The target was the carrier domain of polyketide synthase 2 from Metarhizium anisopliae, and the binder was a nanobody.

Target sequence: DTTLNRVCAIIAEEVGISVQELSSSQDFQELGIDSLSSLTILSRVREELQLDLESDFFDTHPSFYALQKALCGSE

Starting nanobody: QVQLVESGGGLVQAGGSLRLSCVVSGSTLSNYYVGWYRQAPGKQRELVAAILPSGVTAYVDSVKGRFTISKDNAKKTVYLQMNSLKPEDTADYFCNLRLRRYPYDQVWGQGTQVTVSS

Predicted structure:
Amino acid sequence: DTTLNRVCAIIAEEVGISVQELSSSQDFQELGIDSLSSLTILSRVREELQLDLESDFFDTHPSFYALQKALCGSE
Amino acid sequence: QVQLVESGGGLVQAGGSLRLSCVVSGSTLSNYYVGWYRQAPGKQRELVAAILPSGVTAYVDSVKGRFTISKDNAKKTVYLQMNSLKPEDTADYFCNLRLRRYPYDQVWGQGTQVTVSS
């Protein structure tokens, strides 16, 4: 269970899609991520994973590739 | 037909508290995301707080620690407890219901005005 995998599971659950659909996305807005789902995802990530992502996280990371770089590409 | 009616708004001094209620008719509450939004004059409507069907709550940074969203599924009522109110909290407050996968299939109330005076 990597951080990326755990975050993706939360996103997929809150949006109501499969992890496969999420991982193939180049635009999270097309998946239906809006201010409500963003807020609920970030709250769950903070509470369940103790990971404090910025409130504008999905504005600055609007795709799976961007998410992957943010969560796997930094130390 | 689903209808939402907000109440509990009013005029309050800074530092004071208000409790908003949103009564839902025409449906059960249990399967909806419930959100409280607010709109100040000349500004866009913004999300304030949400409660998931599971009961998990979430808040925007500007109200964390001051506002609490809750629900009573049996009474079909959603609440927003607003403490330590500030003049910048002045707005029309709206409750909103939507299903998880259908963000465009939403229901809005008519709103209740909150005015916080200094």

The site on the target was mostly helical, comprising E13 to V15, S35 to S37, L39, T40, S43, R44 and E47, with G16, G32 and D34 in loops. Numbering runs sequentially along each chain and follows no antibody scheme. All structures and changes in binding described here were computed, not measured.

## Step 1: R98L

R98L, in CDR3, was predicted to leave binding about the same and was not kept. Neither the starting nanobody nor the variant could be placed reliably on the target, so the loss of charge had no structural interpretation.

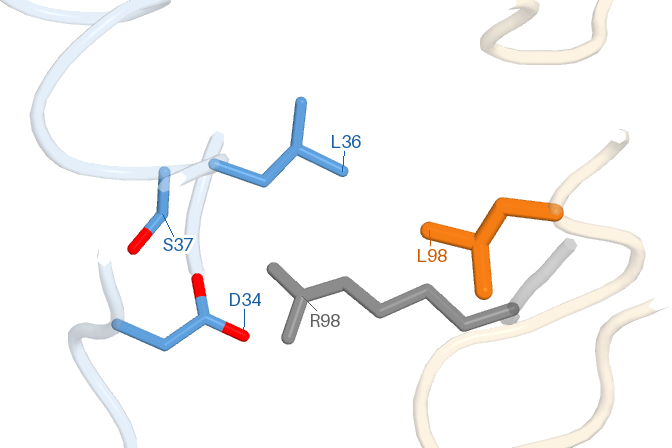
R98L with target D34, L36 and S37, showing the old side chain in gray, the new one in orange and target residues in blue. These views use one predicted model apiece and draw its polar contacts as dashes; the discussion ignores those that don't recur across predictions.

## Step 2: L52W

In CDR2, L52W was predicted to weaken binding and was dropped. The docking remained uncertain, leaving no contacts to explain the cost of the larger side chain.

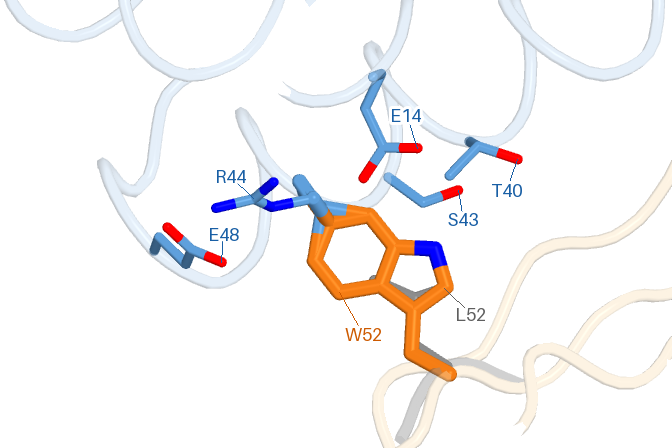
L52W with target E14, T40 and R44, the old binder overlaid on the new pose.

## Step 3: L52F

L52F, a smaller aromatic substitution, also weakened predicted binding. Again there was no trustworthy pose to interpret, and the starting design remained the parent sequence.

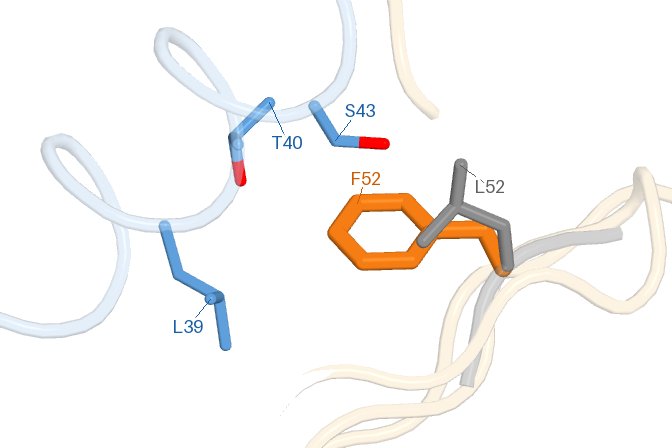
L52F with target L39, T40 and S43, the old binder overlaid on the new pose.

## Step 4: L52N

L52N was predicted to strengthen binding and entered the parent sequence. A credible pose emerged, with binder N52 hydrogen-bonded to target E14. A short amide that can donate to a carboxylate probably suited this spot better than leucine or either aromatic.

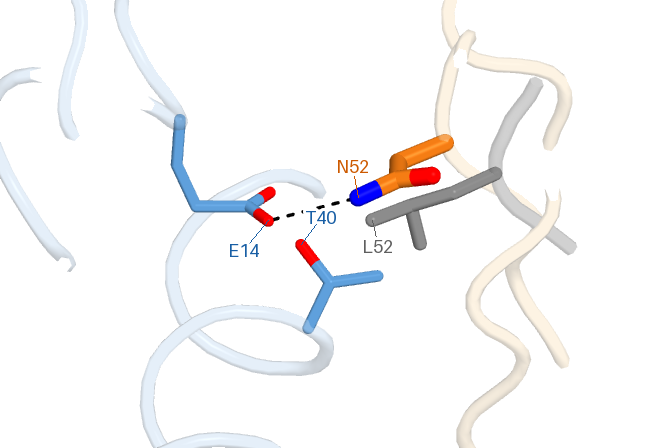
L52N with target E14 and T40.

## Step 5: R101H/Y102D

The CDR3 pair R101H/Y102D made no appreciable difference to predicted binding and was set aside. Histidine still lay against target G16, but lost arginine's salt bridge to target E21 and hydrogen-bonded to the target backbone at V15 instead of G16. Aspartate gave up tyrosine's packing on target E30, L31 and G32, while binder P103 picked up target G32. Either the lost contacts mattered little or the changes offset each other.

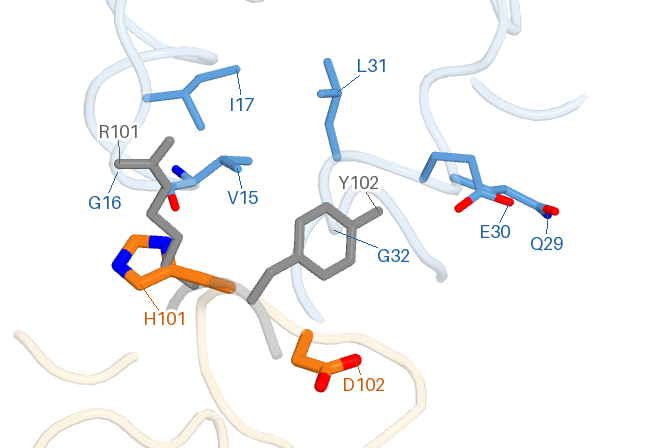
R101H/Y102D with target V15, G16 and E30 to G32.

## Step 6: R101T

Predicted binding strengthened with R101T, which was carried forward. Threonine only grazed target V15, giving up arginine's salt bridge to target E21 and its packing and backbone hydrogen bond at target G16. Nearby, binder Y104 replaced Y102 against target L31 and hydrogen-bonded to the backbone of target E30. The shorter residue may have let CDR3 settle more favorably, since its own contacts did not explain the gain.

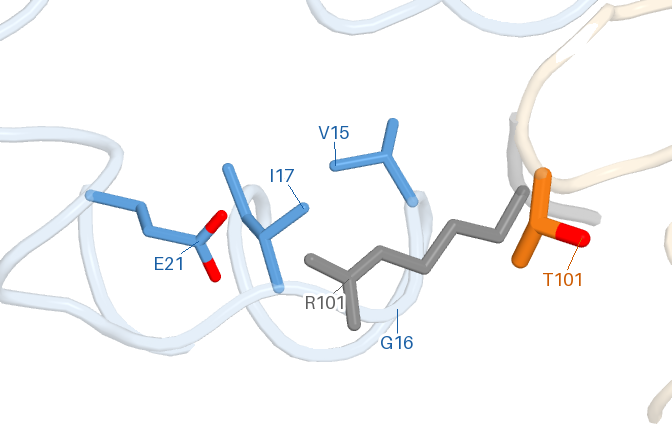
R101T with target V15, G16, I17 and E21.

## Step 7: V56F/R100I

V56F/R100I was predicted to strengthen binding, and both mutations joined the parent sequence. In CDR2, valine had reached only target R44, whereas phenylalanine lay along the target helix across T40, S43, R44 and E47. In CDR3, arginine had merely brushed target E13 to G16, and isoleucine packed against target E14.

Binder Y33 took over from A58 at target T40, and binder Y104 lost its recent contacts. The ring's broader coverage was a plausible source of the gain, though neither mutation was made alone.

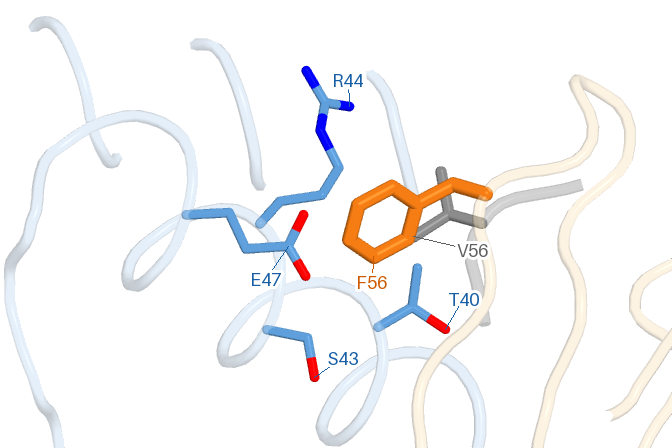
V56F with target T40, S43, R44 and E47.

## Step 8: Y33N

With Y33N in CDR1, predicted binding was essentially unchanged, so tyrosine stayed. It had hydrogen-bonded to the side chain and backbone of target E14 and rested on target S37 and T40, while asparagine met only target L36. Binder Y104 may have compensated, gaining hydrogen bonds to the target backbone at V15 and L31 and packing against the latter.

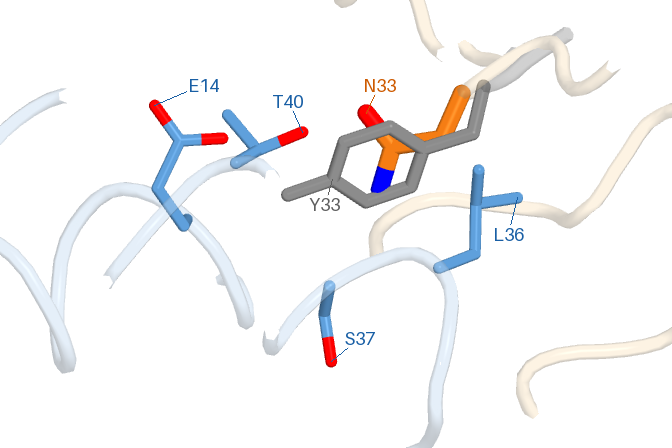
Y33N with target E14, L36, S37 and T40.

## Step 9: I100Q

I100Q was predicted to be about neutral for binding and was not adopted. Glutamine kept the packing against target E14 and added hydrogen bonds to the target backbone at E13 and E14. Polar groups must shed water to make such bonds, which may have cancelled the benefit.

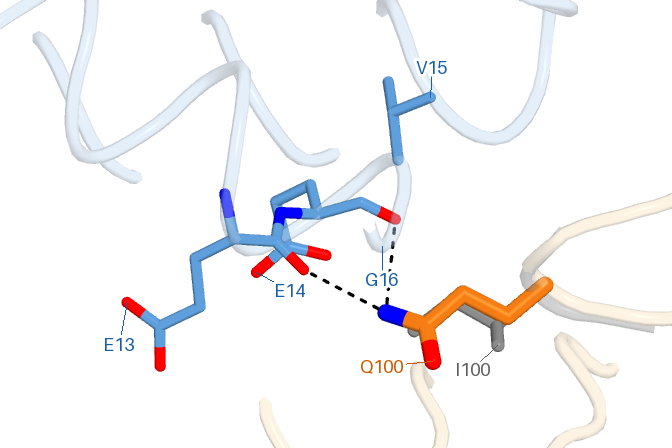
I100Q with target E13 to G16.

## Step 10: A50R

A50R, in CDR2, was predicted to weaken binding greatly and was rejected. Alanine had lightly touched target L36 and T40, and with arginine the complex no longer had a dependable pose. There was probably no room for a long, charged side chain beside that leucine.

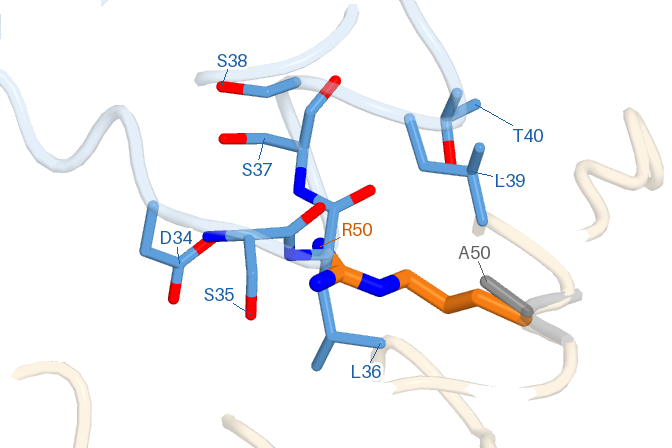
A50R overlaid on the earlier design's pose, with target D34 to T40.

## Step 11: Y33G/V34E

The CDR1 pair Y33G/V34E weakened predicted binding and was discarded. Glycine lost tyrosine's contacts with target E14, S37 and T40 and only skimmed target L36, as did both valine and glutamate at binder position 34. New contacts from binder R98 to target D34 and binder Y104 to target L31 did not make up the difference. The missing side chain, the added charge or both could have been responsible.

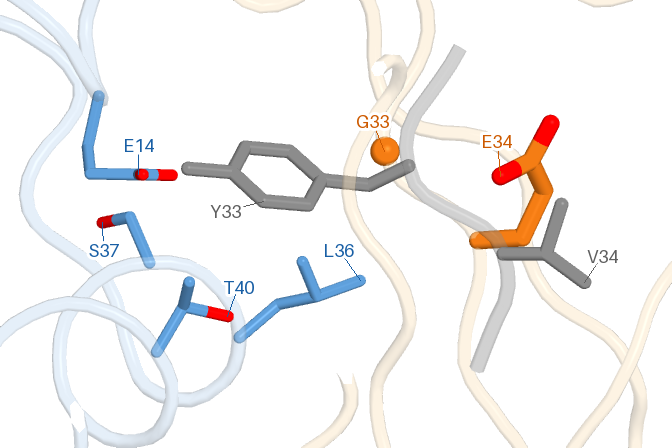
Y33G/V34E with target E14, L36, S37 and T40.

## Step 12: A58E/T101M

A58E/T101M was predicted to weaken binding severely, and the parent sequence stood. The CDR2 alanine had packed against target L39, and the CDR3 threonine had scarcely reached target V15 and G16. The variant could not be docked with confidence. A carboxylate against leucine was a likely liability, but its effect could not be separated from methionine's.

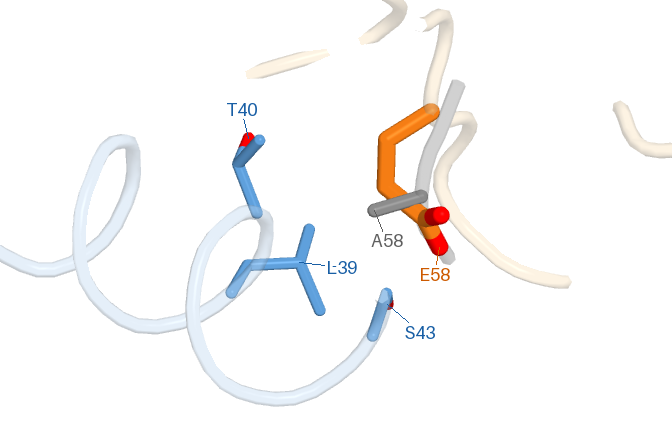
A58E with target L39, T40 and S43.

## Step 13: F56L

F56L sharply weakened predicted binding and was not kept. Leucine still met target T40 and R44 but lost S43 and E47, while binder A58 regained target T40. Hydrophobicity alone apparently could not replace the ring's reach along the helix.

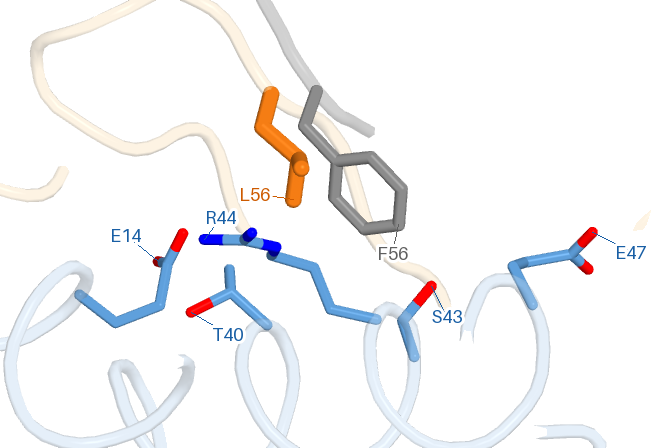
F56L with target T40, S43, R44 and E47.

## Step 14: F56I

F56I was predicted to weaken binding, so phenylalanine remained. Isoleucine held only target R44, again suggesting that the broad ring mattered, and binder Y104 gained a hydrogen bond to the backbone of target L31. The contacts at position 56 did not explain why isoleucine cost less than leucine.

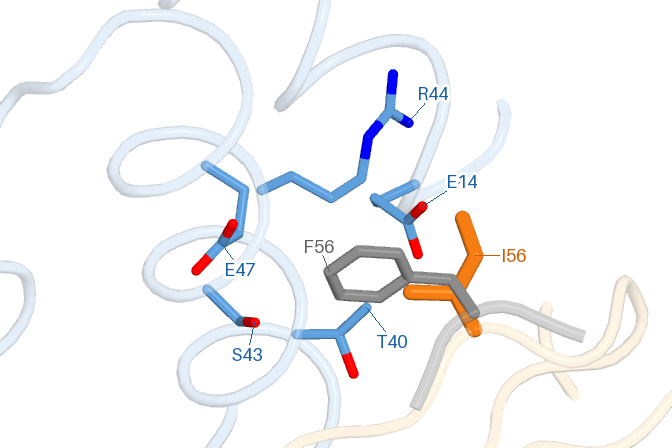
F56I with target T40, S43, R44 and E47.

## Step 15: G35A/Y102S

G35A/Y102S strengthened predicted binding and gave a new parent sequence. In CDR1, alanine packed against target L36, which glycine had hardly reached. In CDR3, serine gave up tyrosine's contact with target L31 and found no stable partner. The added methyl group may have filled a small gap, though the gain could be assigned only to the pair.

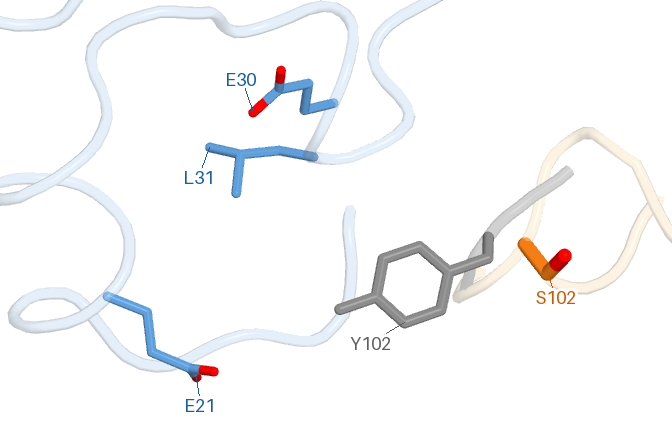
Y102S with target E21, E30 and L31.

## Step 16: F56R

F56R was predicted to weaken binding greatly and was rejected. Arginine formed a salt bridge with target E48, but lost the ring's packing on target T40, S43 and E47 and lay against the positively charged target R44. Binder A58 and V60 gained contacts with target T40 and L39 respectively, while binder T101 lost target G16. Reduced coverage of the helix probably hurt, as with leucine and isoleucine, and charge repulsion may have added to the cost.

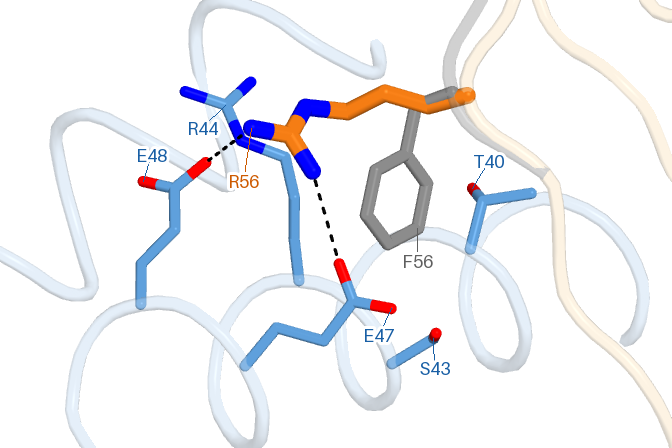
F56R with target T40, S43, R44, E47 and E48.

## The resulting design

The best design carried G35A/L52N/V56F/R100I/T101 in place of R101/Y102S, the mutations kept at steps 4, 6, 7 and 15. It was predicted to bind far more strongly than the start, and its interface was modelled with moderate confidence.

Final sequence: QVQLVESGGGLVQAGGSLRLSCVVSGSTLSNYYVAWYRQAPGKQRELVAAINPSGFTAYVDSVKGRFTISKDNAKKTVYLQMNSLKPEDTADYFCNLRLITSPYDQVWGQGTQVTVSS

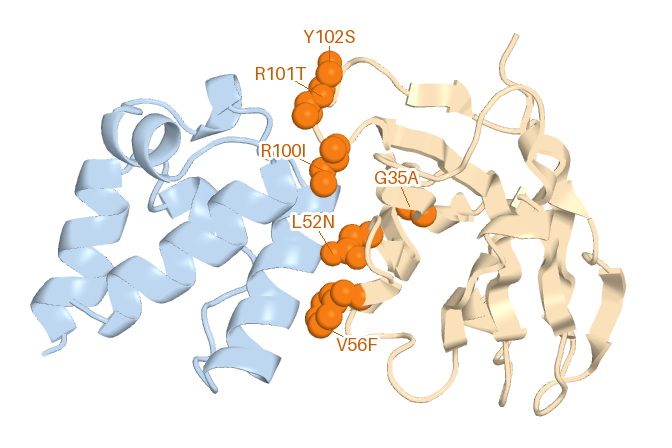
The final complex, with the target in pale blue, the binder in pale orange and side chains that differ from the start as orange spheres.

## What this target wants

The predictions favored a close, largely nonpolar fit around the target's two leucines. Binder A35, Y37, L47 and A50 surrounded target L36, while binder L47 and A58 covered target L39. The clearest preference was at binder position 56, where an aromatic ring spanning target T40, S43, R44 and E47 outperformed leucine, isoleucine and arginine.

Beside target E14, the predictions favored a small hydrogen-bond donor at binder position 52. Binder Y33 and I100 also met that glutamate, but tolerated asparagine and glutamine respectively. Binder R98 formed a salt bridge with target D34 and hydrogen-bonded to the backbone of target G32, although it was never varied once a pose had emerged. At binder position 101, threonine was preferred to arginine, and position 102 did not appear to need a ring.

The predictions argued against aromatics at binder position 52, a bulky charged residue at 50 and loss of the ring at 56. Less certainly, because these mutations came in pairs, they disfavored glutamate at 58 and glycine at 33 combined with glutamate at 34.